Interviewer: The target is prophage pi2 protein 37 from Allobaculum stercoricanis.

Target sequence: MSTPADQLDAEIERILKMAKLKADDELKDIKKTIAKETAEVAKEHAPSRHANGYKSTLTYKAKGDGYVVYSKGKGQLTHLLEFGHAIAGGTGKTRAFPHFSIALEHALKRTEEELEKIEL

Starting nanobody, numbered sequentially along the chain: QVQLVESGGGLVQPGGSLRLSCAASGFKLRLRINYWVRQAPGKGPEWLSHMEPDPSTVKYTDSVKGRFTISRDNAKNTLYLQMNSLKPDDTAVYYCVAQSVLRKDVYYWGQGTQVTVSS

Structure prediction before any mutation:
Amino acid sequence: MSTPADQLDAEIERILKMAKLKADDELKDIKKTIAKETAEVAKEHAPSRHANGYKSTLTYKAKGDGYVVYSKGKGQLTHLLEFGHAIAGGTGKTRAFPHFSIALEHALKRTEEELEKIEL
Amino acid sequence: QVQLVESGGGLVQPGGSLRLSCAASGFKLRLRINYWVRQAPGKGPEWLSHMEPDPSTVKYTDSVKGRFTISRDNAKNTLYLQMNSLKPDDTAVYYCVAQSVLRKDVYYWGQGTQVTVSS
């Protein structure tokens, strides 16, 4: 299953292909701006208490022709915190803290807003 | 600020032709999936045709295929429906609809234009 960060890049590529748009410097700047915002939104919604410093590790970086939003060094916690997980030896589940899913929704709206501004 | 405005409806005889226009403002049609939808009296909406951001990708429902043609002028930000060989059953309010590609639950609707096909 792809992560929310992988979903953002895939959705941007999908609309570019559907509209026959080419990547250029303006589109690259938009991708960077959106990735930075996405990391900030994910950080705002990520748990800080009892999460082993996970929140402060959320960031973005260049990857190929785009950007990835990720946890630097604590990515193994992302799924467990996003969705919660089963408690060993019981039937309960830890609390979920949606953060990448919320950030993705924000990113898709922002991407659409920025694409509206491009002279095509 | 976002608006779709249909025009070109009216009264026409069976066998006649009519061209509907849908002017968009506040957003670009070429970044959406564009639809024509009609609603006849006492019936539910019928989704007649759509065009994707790539204008070569179009679809029609069987009831209008071969008679109706969807097209778009990106420079004018306007969607068209050319309706030929009109029948009394084509009588309806016709709506222009645009669906966001990235935000699939976001739809923009026009107010509709009346088409009446009668002797």

Designer: All structures and binding outcomes here are computer predictions, with designs judged by a model's interface score rather than by measurement.

Interviewer: What happens with Arg32 to Lys, in the nanobody's CDR1?

Designer: Predicted affinity is lower, so the starting design remains the baseline. Arg32 forms salt bridges with the target's Glu112 and Glu116 and also rests against Glu112. Lysine keeps both bridges but loses that packing, which may depend on arginine's broad, flat guanidinium group.

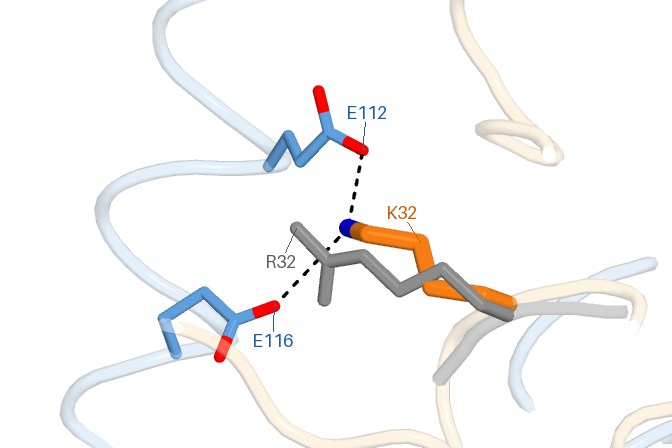
Arg32 to Lys beside Glu112 and Glu116, with the old side chain gray, the new one orange and target residues blue. The close-ups each come from a single predicted structure, whose polar contacts are dashed; some don't hold up in repeat predictions, and the text doesn't count them.

Interviewer: And Ser100 to Tyr, in CDR3?

Designer: The calculation favors it, and it becomes the baseline. Serine's hydrogen bond to the target's Glu112 gives way to tyrosine packing against that residue. Nearby, the binder's Leu102 gains a backbone hydrogen bond to Glu112, Lys28 gains a hydrogen bond to the backbone of the target's Glu116, and Arg32 lets go of Glu112. The benefit may come from this rearrangement as well as the ring's larger surface.

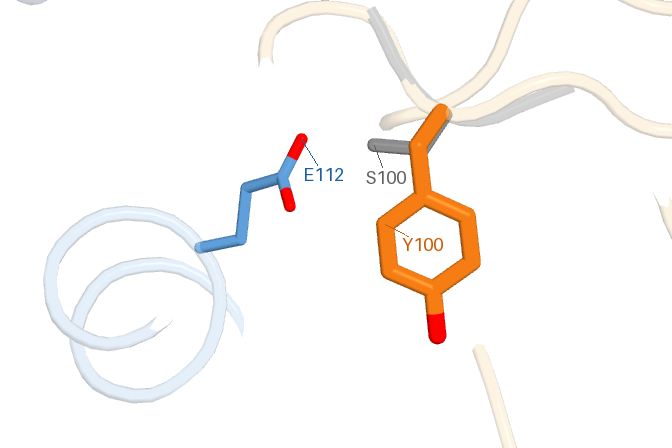
Ser100 to Tyr, shown with the target's Glu112.

Interviewer: Further along CDR3, what about Leu102 to Phe?

Designer: This variant is far inferior by the score. Leucine nestles among the target's helical residues Glu11, Ile15, Leu108, Thr111 and Glu112. With phenylalanine, the model finds no reliable binding arrangement, so I can only infer that the rigid ring is too bulky for this pocket.

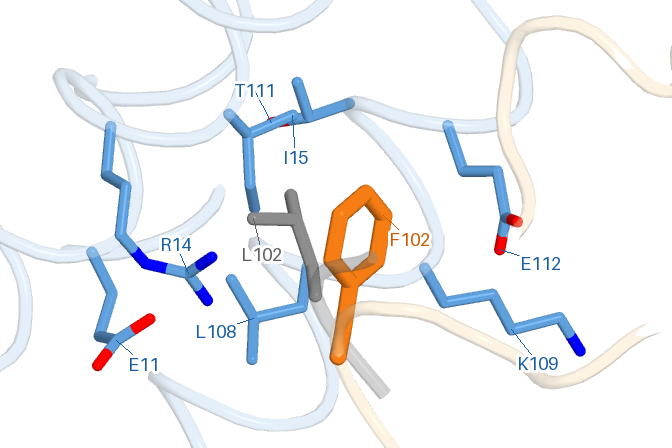
Leu102 to Phe among target residues including Ile15, Leu108 and Thr111.

Interviewer: How does Leu102 to Ile compare with the baseline?

Designer: Predicted affinity is much lower, and the nanobody's placement becomes uncertain. Isoleucine matches leucine in size and is just as hydrophobic, but it branches closer to the backbone. That suggests the pocket selects for shape as well as for a nonpolar surface.

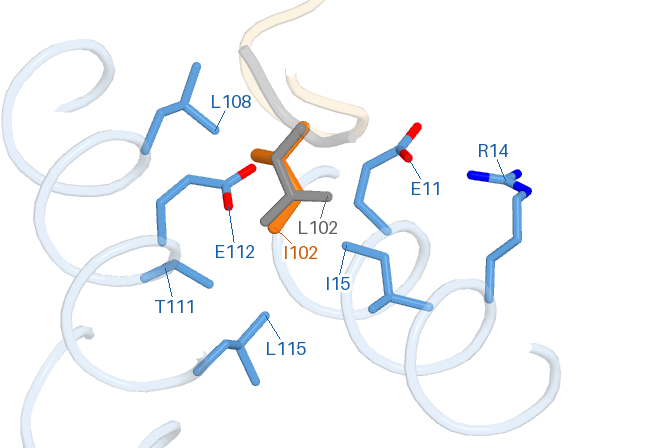
Leu102 to Ile, with the target's Ile15, Leu108 and Leu115 among the residues drawn.

Interviewer: And Leu102 to His?

Designer: It is strongly disfavored by the calculation, with no dependable complex to inspect. Histidine's flat, polar ring probably makes a poor substitute for leucine against the target's hydrophobic Ile15 and Leu108. Leucine stays.

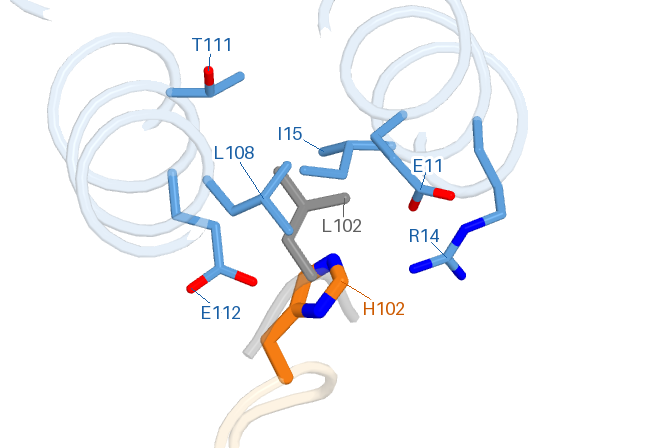
Leu102 to His amid target residues including Glu11, Ile15 and Leu108.

Interviewer: What does Arg32 to Lys do now that the binder has Tyr100?

Designer: Here it is superior by the score, and it joins Tyr100 in the baseline. Arginine's only remaining interaction is a salt bridge to the target's Glu116, which lysine preserves. Unlike before, there is no packing against Glu112 to lose. That may explain why the penalty disappears, though the contacts don't explain the gain. An edit's effect can reverse when its surroundings change.

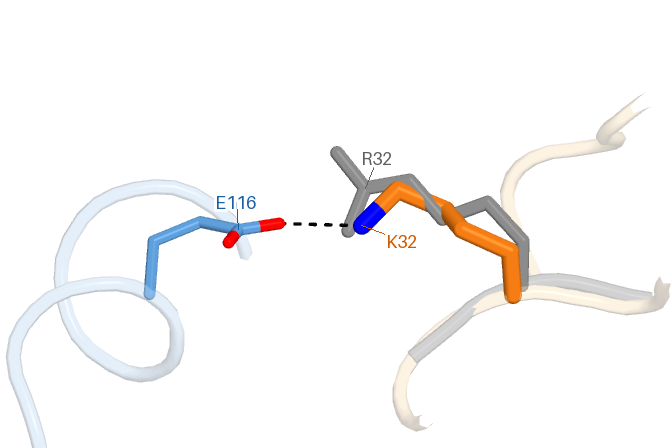
Arg32 to Lys next to the target's Glu116.

Interviewer: Back in CDR3, how does Arg103 to Ser fare?

Designer: Predicted affinity falls sharply. In the baseline, Arg103 lies against the target's Lys109 and forms a salt bridge with Glu112. The serine variant has no convincing bound structure. A short, neutral side chain presumably supplies neither the reach for that packing nor the charge to pair with the glutamate.

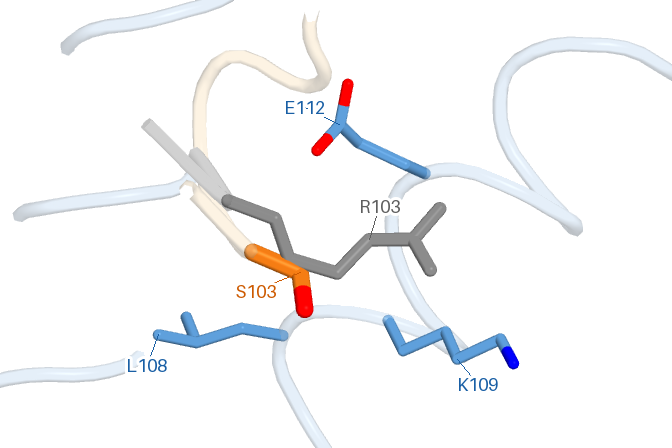
Arg103 to Ser near the target's Leu108, Lys109 and Glu112.

Interviewer: What about Leu31 to Ser, in CDR1?

Designer: The calculation disfavors it heavily, and the model cannot place the binder with confidence. Leu31 sits against the target's Leu115, Glu116 and Leu120, where a helix runs into the chain's tail. Small, polar serine would probably leave this largely hydrophobic patch uncovered.

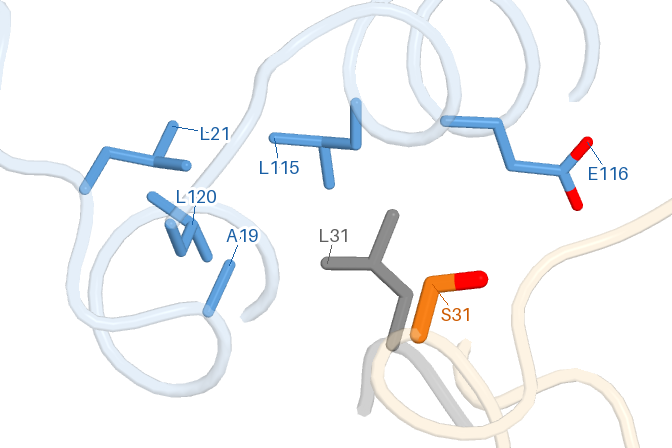
Leu31 to Ser, with target residues including Leu115, Glu116 and Leu120.

Interviewer: In the same loop, Phe27 to Arg?

Designer: By the score, it is far inferior. Phenylalanine only grazes the target's Glu116, whereas arginine packs against it. The binder's Arg30 also gains hydrogen bonds to the target backbone at Leu115 and Ile118, and Arg103 picks up contact with the target's Glu105. However, the binder's Lys28 loses both hydrogen bonds with Glu116, and Leu31 loses contact with the target's Leu120. My inference is that Phe27 supports the loop's shape, and the new contacts don't compensate for disturbing it.

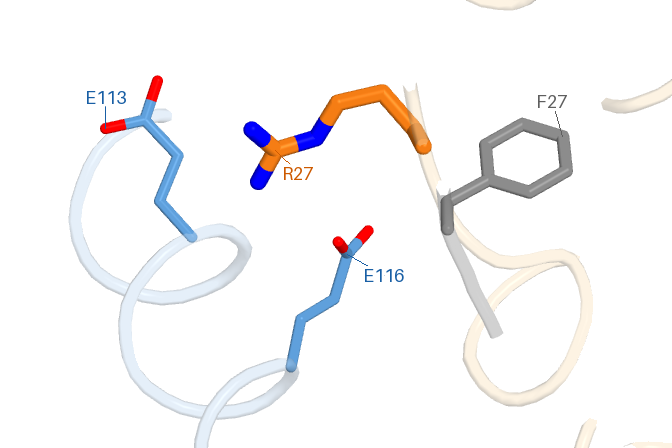
Phe27 to Arg beside the target's Glu113 and Glu116.

Interviewer: How does Tyr100 to Pro turn out?

Designer: Predicted affinity is lower, so tyrosine is retained. Where tyrosine lies against the target's Glu112, proline makes only a glancing contact. Its compact ring likely lacks the reach to cover that surface, and it also restricts the CDR3 backbone.

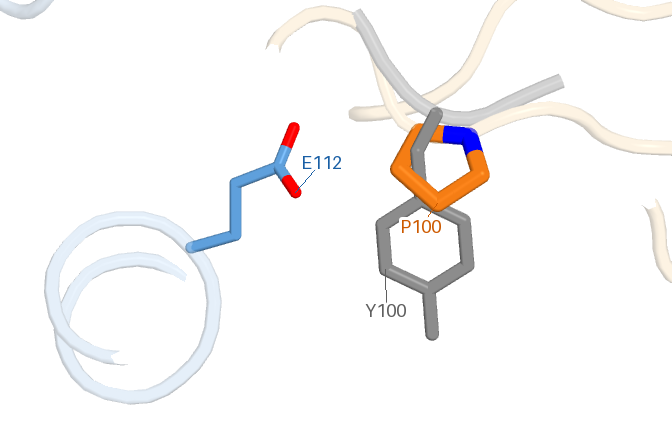
Tyr100 to Pro, drawn with the target's Glu112.

Interviewer: And Val58 to Thr, in CDR2?

Designer: The score is essentially unchanged, and the baseline keeps valine. Neither side chain makes a lasting contact with the target. Swapping a methyl for a hydroxyl preserves the shape and seems to matter little away from the interface.

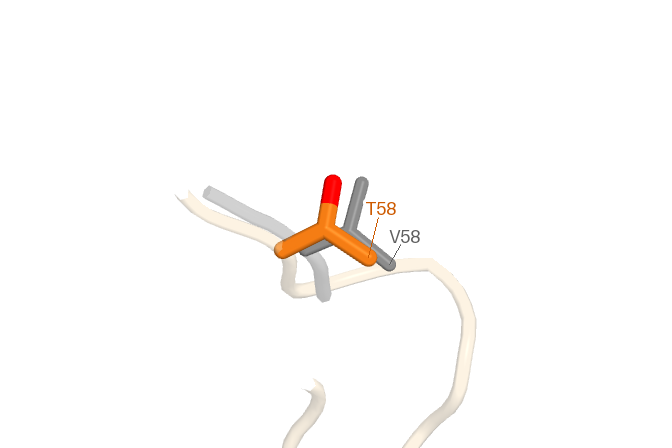
Val58 to Thr, with no target residue close enough to be drawn.

Interviewer: Also in CDR2, what about Pro53 to Tyr?

Designer: That variant is strongly disfavored by the calculation. Proline fits against the target's Met18 and Ala19, while tyrosine yields no trustworthy complex. The large ring may not fit, and losing proline's rigidity could unsettle the binder's neighboring Asp54, which shares a backbone hydrogen bond with Met18 and a salt bridge with the target's Lys20.

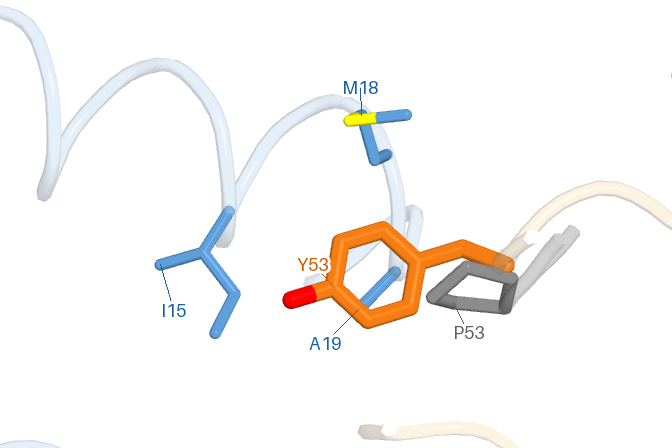
Pro53 to Tyr facing the target's Ile15, Met18 and Ala19.

Interviewer: What does Val101 to Ile do in CDR3?

Designer: Predicted affinity stays about level, and valine remains. Both residues pack against the target's Ile15 and Met18 and use their backbone to hydrogen bond with Arg14 and Glu112. The site apparently accommodates the extra carbon without gaining anything from it.

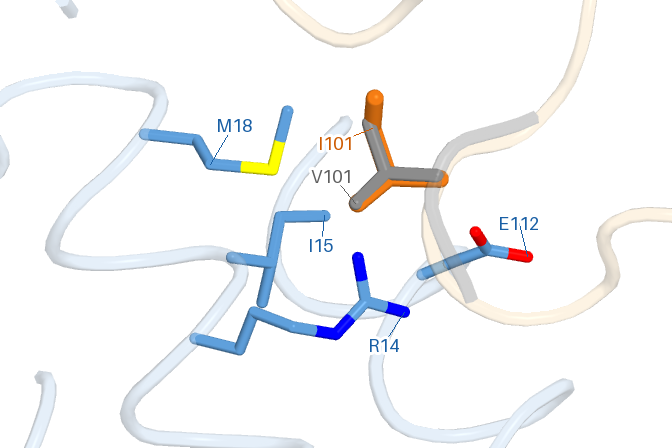
Val101 to Ile with the target's Arg14, Ile15, Met18 and Glu112.

Interviewer: And Lys28 to Arg, in CDR1?

Designer: The calculation has no real preference, so lysine stays. Lys28 already hydrogen bonds with the target's Glu116 and leans on Leu120. Arginine keeps these contacts, adds packing and a salt bridge with Glu116, and reaches the target backbone at Leu115 and Ile118. The added polar contacts may only repay the cost of displacing water and ordering a flexible side chain.

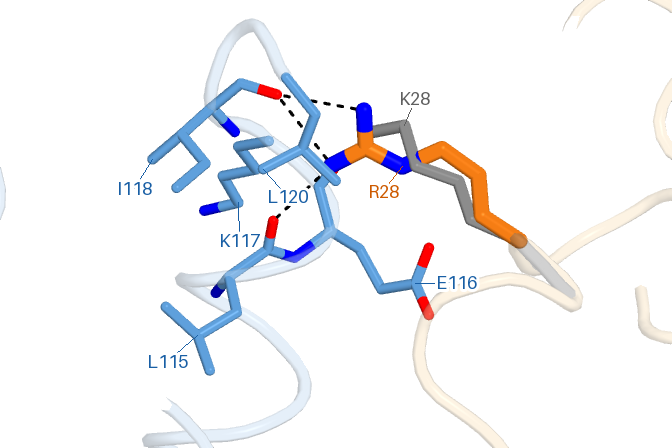
Lys28 to Arg near target residues including Leu115, Glu116, Ile118 and Leu120.

Interviewer: How does Leu102 to Phe fare with Lys32 in the baseline?

Designer: It is again far inferior by the score, though now there is a structure to examine. The ring keeps most of leucine's partners but trades the target's Thr111 for Arg14. The binder's Val101 loses its hydrogen bond to Arg14 and its packing on Ile15, and Asp54 no longer packs against the target's Lys20. This suggests that making room for the ring pulls neighboring contacts apart.

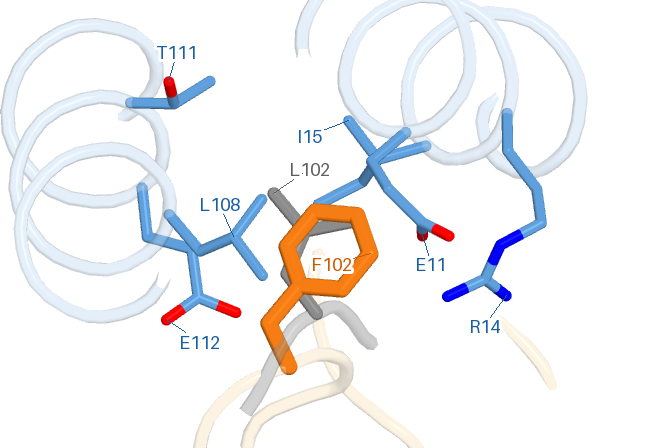
Leu102 to Phe among target residues including Arg14, Ile15 and Thr111.

Interviewer: What about Leu102 to Met?

Designer: Predicted affinity is much lower. Methionine retains all of leucine's contacts and also reaches the target's Ile12. The binder's Arg103 gains packing on the target's Glu112, while Val101 loses its backbone hydrogen bond to that residue. These shifts hardly explain so large a drop. As with the other replacements here, leucine's particular shape may be what is missing.

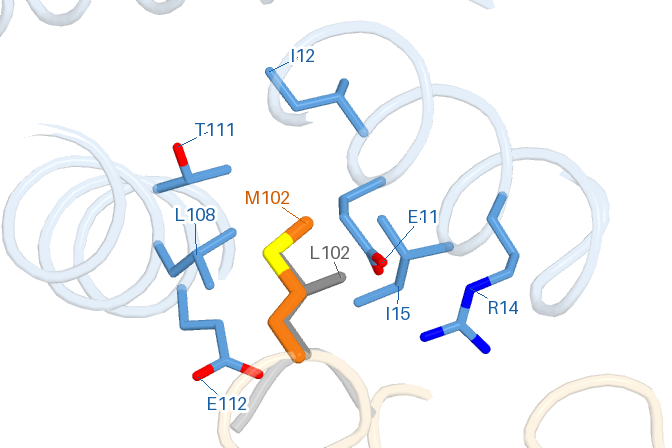
Leu102 to Met, with the target's Ile12, Ile15 and Leu108 among the residues shown.

Interviewer: Returning to CDR1, Leu31 to Ile?

Designer: The calculation disfavors it by a wide margin. Isoleucine still touches the target's Leu115 and Glu116, but both it and the binder's Lys28 lose contact with Leu120. The binder's Arg30 gains a hydrogen bond to the target backbone at Ile118. Branching nearer the backbone seems to compromise the loop's hold on the target's tail.

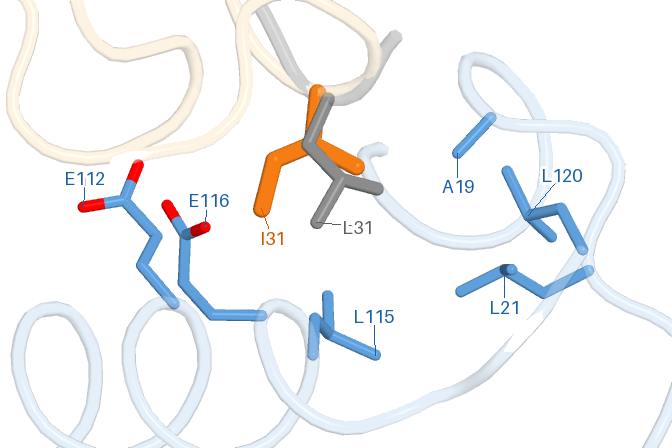
Leu31 to Ile alongside target residues including Leu115, Glu116 and Leu120.

Interviewer: And Leu31 to Val?

Designer: This variant is far inferior by the score, and its bound position is unresolved. Valine branches like isoleucine and is smaller, so it probably cannot span the target's Leu115 and Leu120 as leucine does. Hydrophobicity alone appears insufficient here too.

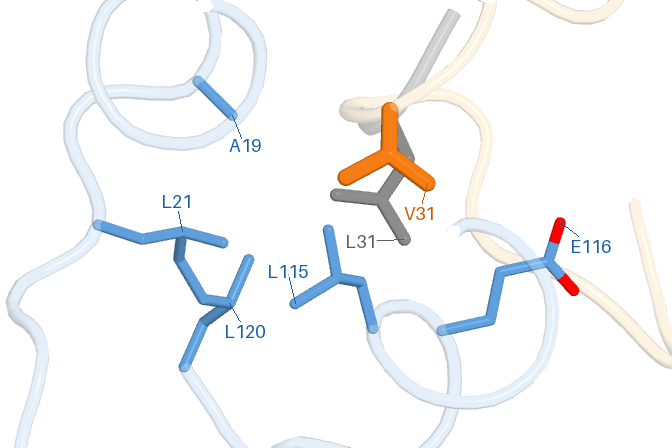
Leu31 to Val, with target residues including Leu21, Leu115 and Leu120.

Interviewer: What happens with Tyr100 to Asp, in CDR3?

Designer: Predicted affinity drops steeply, and no credible complex emerges. Aspartate removes the ring that lies against the target's Glu112 and would put a negative charge beside that glutamate. Repulsion could explain why it fares worse than proline does.

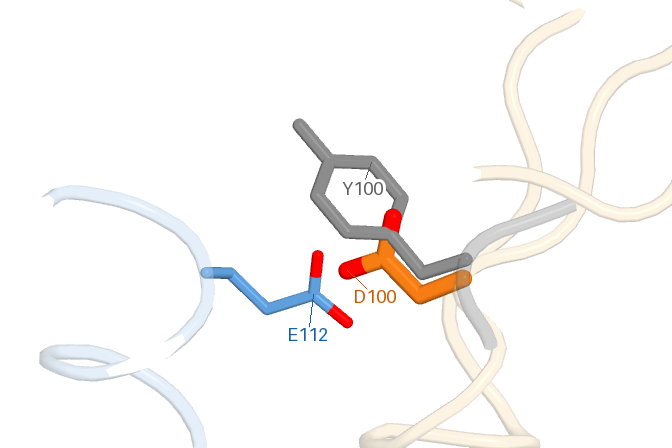
Tyr100 to Asp beside the target's Glu112.

Interviewer: Which design is best overall?

Designer: The one carrying Ser100 to Tyr and Arg32 to Lys. Its predicted affinity is much higher than the starting nanobody's, and its interface is modelled with confidence.

Final sequence: QVQLVESGGGLVQPGGSLRLSCAASGFKLRLKINYWVRQAPGKGPEWLSHMEPDPSTVKYTDSVKGRFTISRDNAKNTLYLQMNSLKPDDTAVYYCVAQYVLRKDVYYWGQGTQVTVSS

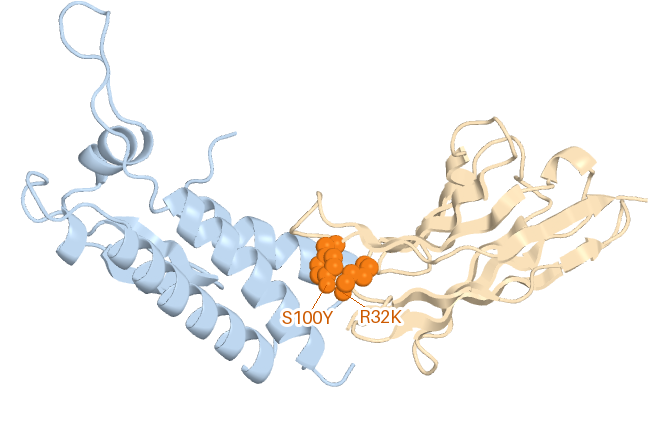
The whole final complex, with the target pale blue, the binder pale orange and the changed side chains at positions 32 and 100 as orange spheres.

Interviewer: So what does this target want from a binder?

Designer: The predictions favor two closely fitted leucines: the binder's Leu102 among the target's Ile15, Leu108 and Thr111, and Leu31 against Leu115 and Leu120. Every replacement tried at either position is heavily disfavored, even isoleucine. Around the target's Ile15, Met18 and Ala19, they favor valine or isoleucine at binder position 101 and compact proline at 53.

The target's acidic Glu112 and Glu116 suit the binder's Tyr100 for packing, Arg103 for charge pairing, and lysine or arginine at 28. Lysine is preferred at 32, but only with Tyr100 present. Phe27 is worth keeping, probably for loop shape.

The calculations argue against rings at 102, a bulky side chain at 53, a short neutral one at 103, and proline or a negative charge at 100. Extra contacts alone do not raise predicted affinity, especially when existing ones are lost to make them.